# Minibinder variants against a bacterial SpoVT-AbrB domain-containing protein

The target is a SpoVT-AbrB domain-containing protein from bacteria.

Target sequence: MSKFVSPTVRGQVTIPTDVRKKLQITPKTKFKVYVEDNKVVFEPVSTIDLLLRDLENEARAKGYTREELEKEIDTVREKLMNELY

Starting binder sequence: SREWENFLIDLQKEVAKAKTEEERDAVYKKYAKKAKGSKMLRRGLFLHRIFNRLYQKGILSADLFNQRYQQLVAAGRDPKGTLDKAQRWDEQ

Folding the sequences together gives this model.
């Protein structure tokens, strides 16, 4: 399936409705935008991935290492797995 | 969806009342049982618990915790795009 769209002079492009429905795109959706094989790629980034990335950045700013953050997350995972019986 | 949002809102209300880590653990255990039949609710519970643990350890400020909590509640409007790609944190 394909649709023809043209950008405005400011580079705005409307994502067609059928594409938005198929990929469940909403106004809250974030994209990574880059060039691949002479194509413009809009790759959706999940809200969860954005939240996790921001957590790592903020932990580092407060002097926590990535390893310390991962240890805290693993602790929570283990508690929840033990509780789901 | 309304189920997801209500679950997280009720969870946060009870967690906010808890004064000790033991009380918070008891709340999360209660809500884990409520989420037993739903992979989506279990993922939401997991992420909420992470945010709260980081808040309790001082890694997240109160403002930032609230911002992350609100983003998590709003994720129920796009659960497949939000939760399908949480594999790094929700593996196994």
């Amino acid at each position: 399936m394909s649709k023809f769209v043209s950008p405005t002079v400011r580079g705005q492009v409307t994502i067609p409705t059928d594409v938005r429905k198929k990929l469940q795109i909403t106004p809250k959706t974030k994209f990574k935008v880059y060039v691949e094989d002479n194509k413009v790629v809009f790759e959706p980034v999940s809200t969860i991935d954005l939240l996790l990335r921001d957590l790592e950045n903020e932990a580092r700013a407060k002097g926590y290492t990535r390893e310390e953050l991962e240890k805290e997350i693993d602790t929570v995972r283990e508690k929840l797995m033990n509780e789901l019986y | 969806s309304r189920e997801w949002e209500n679950f997280l809102i009720d969870l946060q209300k009870e967690v906010a009342k808890a004064k000790t880590e033991e009380e918070r653990d008891a709340v999360y255990k209660k809500y884990a049982k409520k989420a037993k039949g739903s992979k989506m609710l279990r993922r939401g519970l997991f992420l909420h618990r992470i945010f709260n643990r980081l808040y309790q350890k001082g890694i997240l400020s109160a403002d930032l915790f609230n911002q992350r909590y609100q983003q998590l509640v709003a994720a129920g409007r796009d659960p497949k795009g939000t939760l399908d790609k949480a594999q790094r944190w929700d593996e196994q």

All structures and effects on binding described here are predicted by computation, and none has been measured.

## L54->W

With L54->W in the binder's third helix, predicted affinity falls relative to the starting design, which remains the parent for the next candidate. The leucine lies against target L55, L69 and E72. The tryptophan variant cannot be placed reliably on the target, so its contacts are unknown, but the large ring probably does not fit the space that leucine fills.

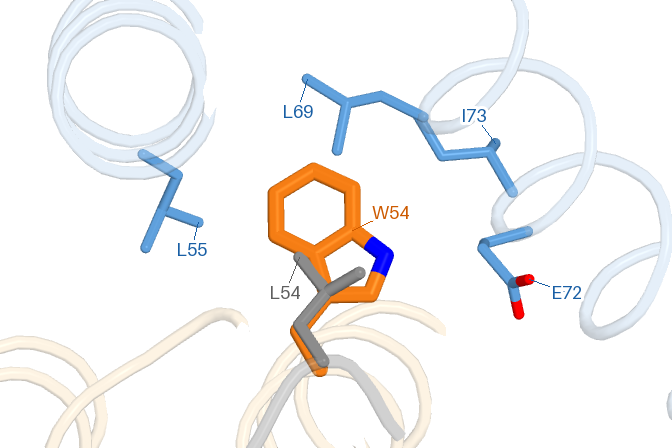
Binder L54->W beside target L55, L69, E72 and I73, with the old side chain in gray, the new one in orange and target residues in blue. Each close-up shows one of several predicted models, with close polar atoms joined by dashes; the text follows the consensus of the predictions, so the two can differ.

## I59->E

The candidate carrying I59->E comes out behind the parent in the prediction and is dropped. Binder I59, in the loop after helix 3, rests against target A59 and Y64 while its backbone hydrogen-bonds to target K62. No dependable complex emerges with glutamate, plausibly because a charged group is costly to bury against this nonpolar patch.

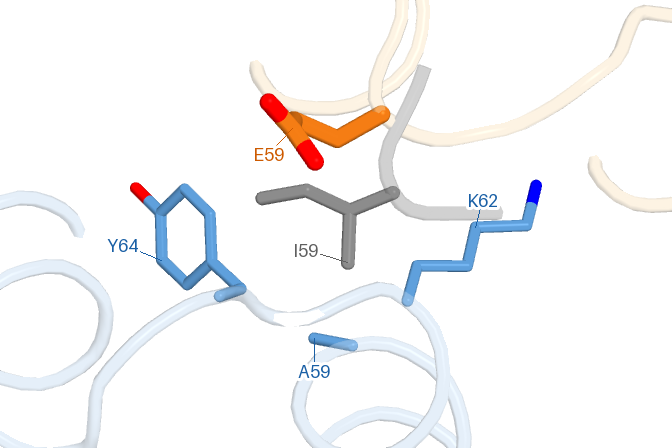
Binder I59->E with target A59, K62 and Y64.

## L47->I

L47->I, in helix 3, leaves predicted affinity about where it was, and the parent stays. Both side chains touch target I48. They match in size and hydrophobic character, and this contact seems indifferent to where the side chain branches.

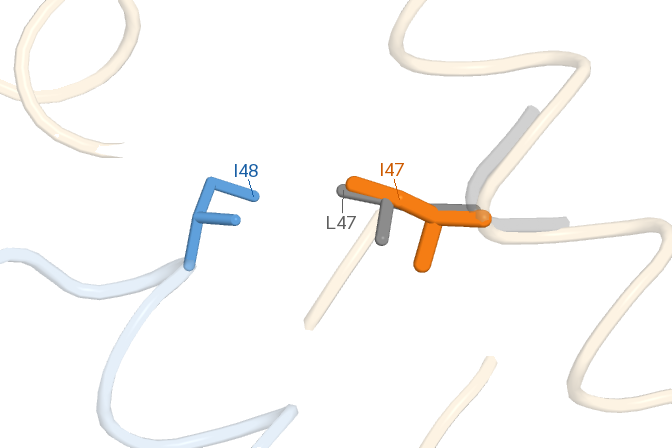
Binder L47->I next to target I48.

## L45->A

The helix 3 replacement L45->A comes out level with the parent and is not kept. Leucine reaches target L80, whereas the shorter alanine makes no lasting contact. The binder also shifts on the target, and its R42 loses touch with target L84. These losses carry no clear cost, which suggests that the contacts are dispensable or that the shift compensates for them.

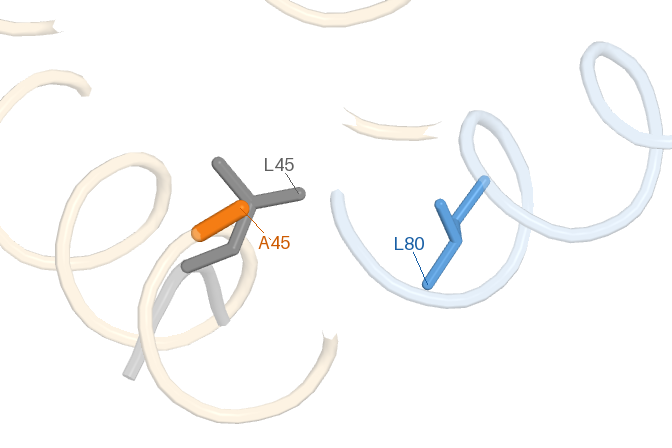
Binder L45->A next to target L80.

## W89->F

Predicted affinity holds steady with W89->F in helix 5, so the tryptophan stays. In this parent it has no consistent contact with the target, while phenylalanine settles against target I48 and L52. An aromatic ring suits those aliphatic side chains, but the added contact does not translate into an advantage.

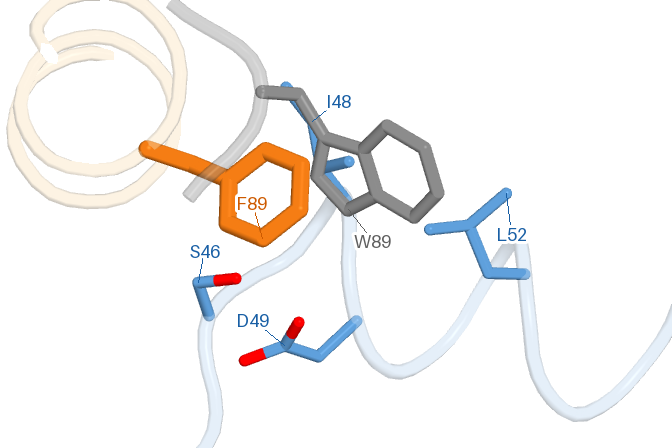
Binder W89->F near target S46, I48, D49 and L52, with the old binder overlaid on the new pose.

## L72->M

L72->M, in helix 4, makes no appreciable difference to the prediction and is not carried forward. Neither leucine nor methionine engages the target steadily, so exchanging one hydrophobic side chain for another probably leaves the interface much as it was.

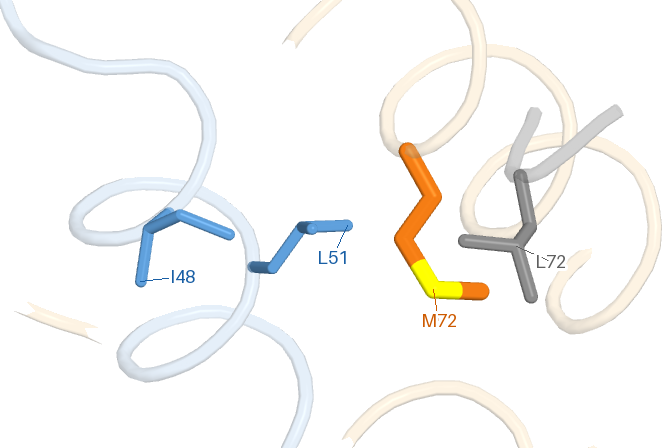
Binder L72->M with target I48 and L51.

## L45->I + F46->Q + L54->M

Predicted affinity falls when L45->I + F46->Q + L54->M are made together in helix 3, and the parent is retained. In the parent, L45 meets target L80, F46 lies across target V76, R77 and L80, and L54 meets target L55, L69 and E72. The candidate's placement is too uncertain to give new contacts. Trading an aromatic ring for a polar amide on a largely hydrophobic surface is a plausible cause, but the effects of the three replacements cannot be separated.

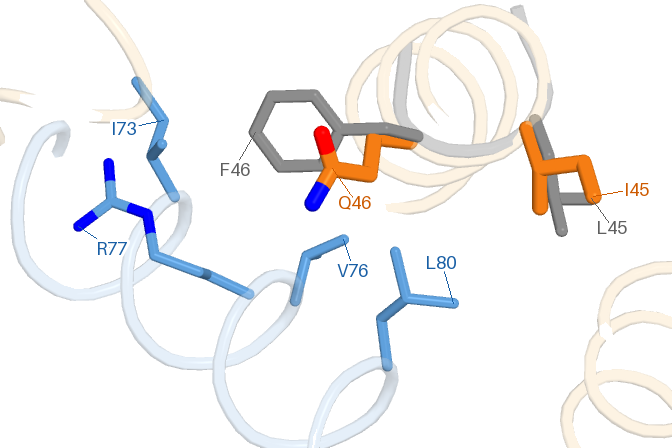
Binder F46->Q + L45->I with target I73, V76, R77 and L80.

## R68->L

With R68->L in helix 4, predicted affinity rises sharply, and this candidate becomes the parent. The arginine forms salt bridges with target D54 and E58. Leucine gives these up and sits against target L51. Other binder residues also gain contacts: F51 reaches target L52, I59 reaches target L69, and the backbone of S61 hydrogen-bonds to target E58.

Salt bridges near solvent often contribute little, because water already stabilizes the separate charges. A likely reading is that covering target L51 is worth more than those charge pairs, and that leucine lets the neighboring parts of the binder settle closer.

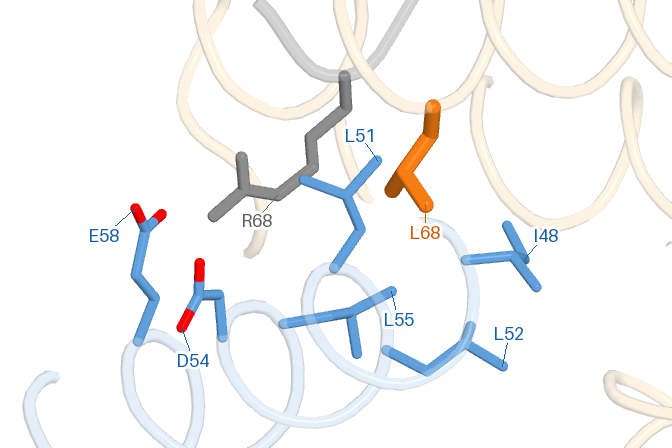
Binder R68->L with target I48, L51, L52, D54, L55 and E58.

## N6->R + Q71->M + A86->M

The combination N6->R + Q71->M + A86->M ties with the new parent in the prediction and is set aside. Binder position 6, in helix 1, has no stable target contact in either form. In helix 4, Q71 touches target T47 and L51, while M71 touches target I48 and L51. In helix 5, A86 only grazes target I48 and L52, and the longer methionine makes full contact with both. This extra hydrophobic contact brings no net benefit, for reasons the contacts do not reveal.

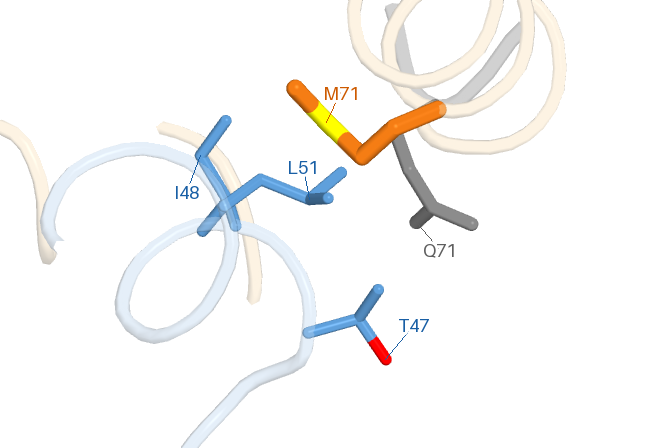
Binder Q71->M with target T47, I48 and L51.

## R88->Q

R88->Q, in helix 5, leaves predicted affinity essentially unchanged, and the parent keeps its arginine. That side chain forms a salt bridge with target E56 but also lies near the like charge of target R66. Glutamine has neither interaction, so the lost attraction and the relieved repulsion may cancel. Nearby, binder K85 trades its packing against target S46 for L52, while binder T82 and W89 lose contact with target I48 and L55, respectively.

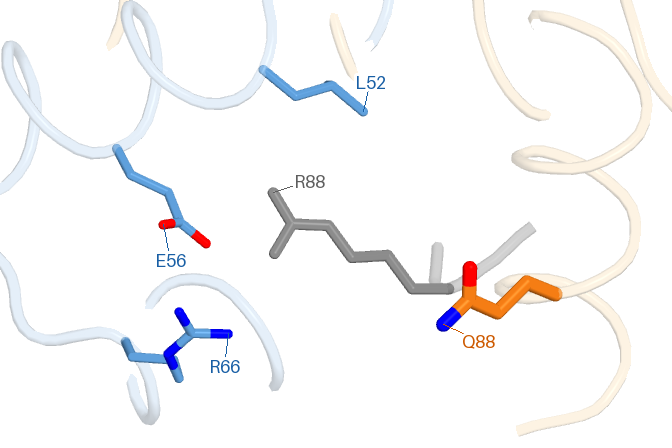
Binder R88->Q with target L52, E56 and R66.

## D90->V

The candidate with D90->V in helix 5 comes out ahead in the prediction and takes over as parent. Aspartate has no steady partner on the target, and valine only brushes target R66, I73 and R77. The clearer changes are elsewhere. Binder K85 stops leaning on target S46, forms a salt bridge with target E43 and hydrogen-bonds to the backbone of target P44, while binder R88 loses its salt bridge with target E56. The gain may therefore owe more to how helix 5 sits than to the valine's own contacts.

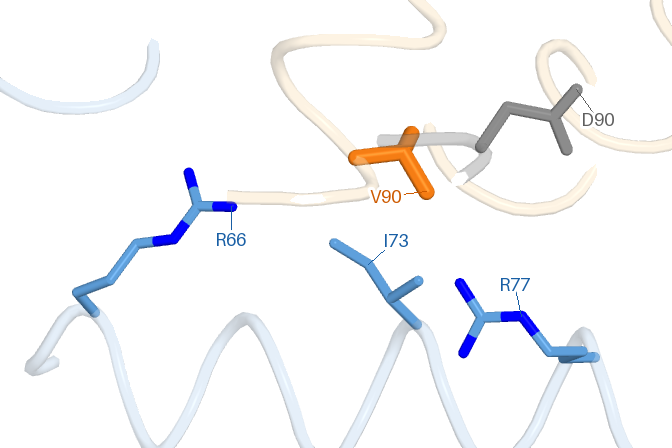
Binder D90->V near target R66, I73 and R77, with the old binder overlaid on the new pose.

## K29->L + A32->T + K36->L

Together, K29->L + A32->T + K36->L in helix 2 have little effect on predicted affinity, and none is kept. Before and after, binder position 29 rests on target E83, position 32 skims target L80, E83 and L84, and position 36 just reaches target L84. Small changes elsewhere go both ways: for example, binder D25 gains packing against target K79 while binder R42 parts from target L84. The new leucines apparently find little additional surface to bury at this edge.

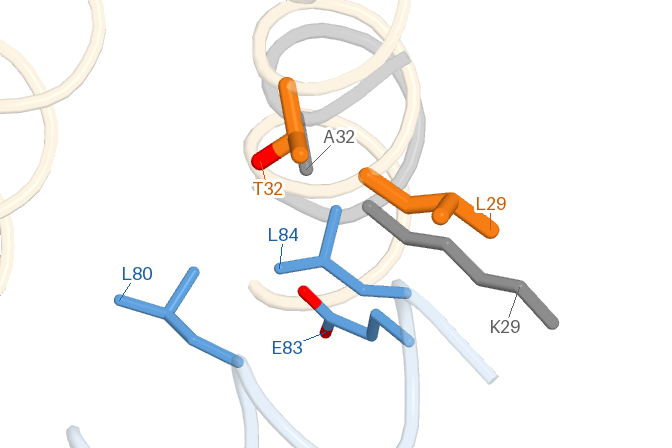
Binder A32->T + K29->L with target L80, E83 and L84.

## K33->Q + L60->I + A86->M

Predicted affinity rises with K33->Q + L60->I + A86->M, and all three pass into the new parent. In helix 2, K33 has no regular contact, whereas glutamine hydrogen-bonds to the backbone of target E83. In the loop, isoleucine preserves the leucine's contact with target L55. In helix 5, methionine turns a glancing touch into firm contact with target I48.

Some contacts are lost: binder F51 leaves target L52, binder R53 no longer lies against target E72, and the backbone of binder I59 loses its hydrogen bond to target K62. The new hydrogen bond and fuller packing may outweigh these losses, but no single replacement can take the credit. A86->M also appears in an earlier combination that only matches its parent.

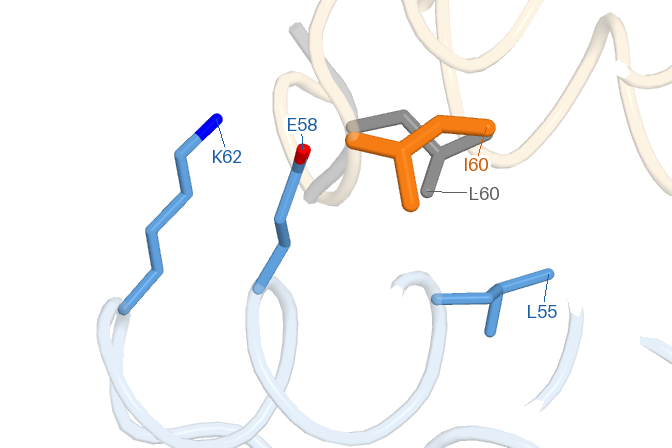
Binder L60->I with target L55, E58 and K62.

## Q71->M

On its own, Q71->M in helix 4 runs even with the parent in the prediction and is not adopted. Methionine keeps the glutamine's contacts with target T47 and L51 and adds target I48. As in the earlier combination containing it, a more hydrophobic side chain here offers no evident advantage.

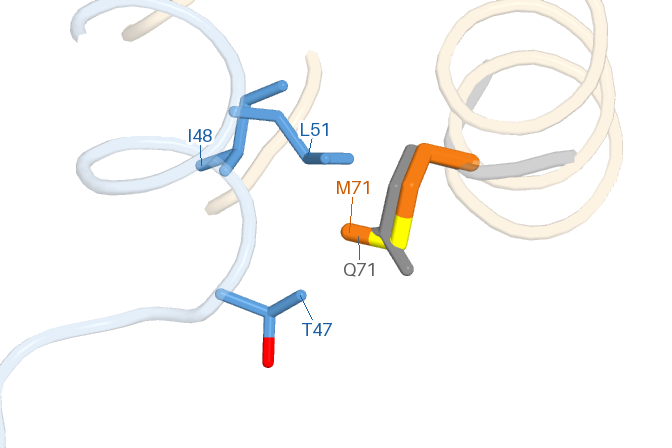
Binder Q71->M beside target T47, I48 and L51.

## R42->K

Predicted affinity stays about the same with R42->K in helix 3, so the parent is unchanged. Both residues lie against target L84. Each has a long aliphatic stem and a positive tip, and the stem is probably all that this contact uses.

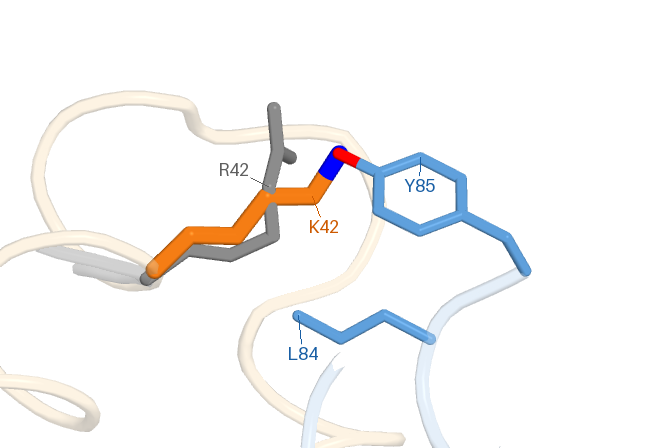
Binder R42->K with target L84 and Y85.

## L68->P

L68->P puts the candidate far behind the parent in the prediction, and the leucine stays. Proline still touches target L51, but binder L54 and L64 both lose target L55, and binder Q71 loses target T47. New contacts from binder F51, R53 and V90 to target L52, E72 and I73, respectively, do not compensate. Proline lacks the backbone NH needed for helical hydrogen bonding, so it probably distorts helix 4 and disturbs the packing around it.

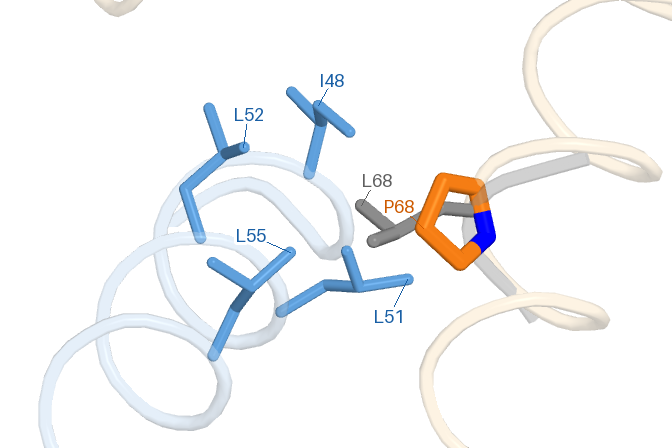
Binder L68->P with target I48, L51, L52 and L55.

## A32->V

With A32->V in helix 2, the prediction shows no clear change, and the alanine is retained. Alanine touches target L84, and valine extends that contact to target E83. There seems to be room for a slightly larger side chain here, but little reward for it.

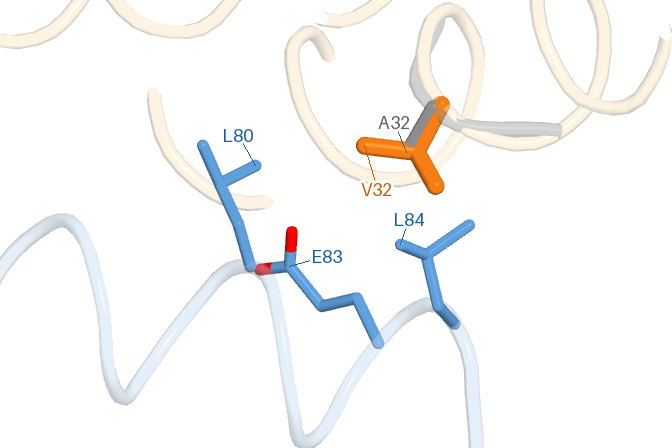
Binder A32->V with target L80, E83 and L84.

## The resulting design

The highest-ranked design carries K33->Q + L60->I + R68->L + A86->M + D90->V. Its predicted affinity is far above that of the starting design, and its interface is modelled with confidence.

Final binder sequence: SREWENFLIDLQKEVAKAKTEEERDAVYKKYAQKAKGSKMLRRGLFLHRIFNRLYQKGIISADLFNQLYQQLVAAGRDPKGTLDKMQRWVEQ

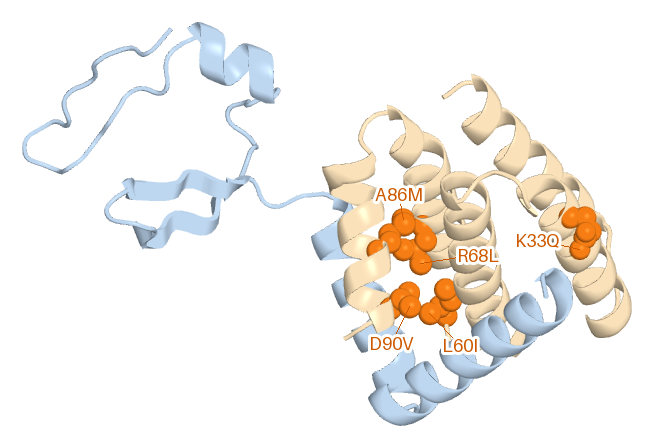
The whole final complex, with the target in pale blue, the binder in pale orange and side chains that differ from the start as orange spheres.

## What this target wants from a binder

The predictions favor hydrophobic coverage of the target's helices. Binder F46, I50, F51 and L54 in helix 3 cover target L55, I73, V76 and L80, while I59 and I60 in the following loop meet target L55, A59, Y64 and L69. The clearest preference is at binder position 68, where leucine against target L51 does far better than arginine or proline. In helix 5, valine is favored over aspartate at position 90, perhaps indirectly. Binder W89 ends up against target L52, L55, E56, R66 and I73, so its earlier tolerance of phenylalanine may no longer hold.

Polar contacts border this core in the best model. Binder E21 and D25 pair with target K79, binder R49 with target E83, and binder R53 and K57 with target E72, though none of these binder positions is varied here. Binder Q33, I60 and M86 are supported only as a set. Modest replacements at binder positions 32, 42, 45, 47, 71 and 72 are tolerated without gain, even when they add contacts.

The predictions argue against tryptophan at binder position 54, a negative charge at 59 and proline at 68. They also suggest keeping position 46 hydrophobic, although that evidence comes only from a combined replacement.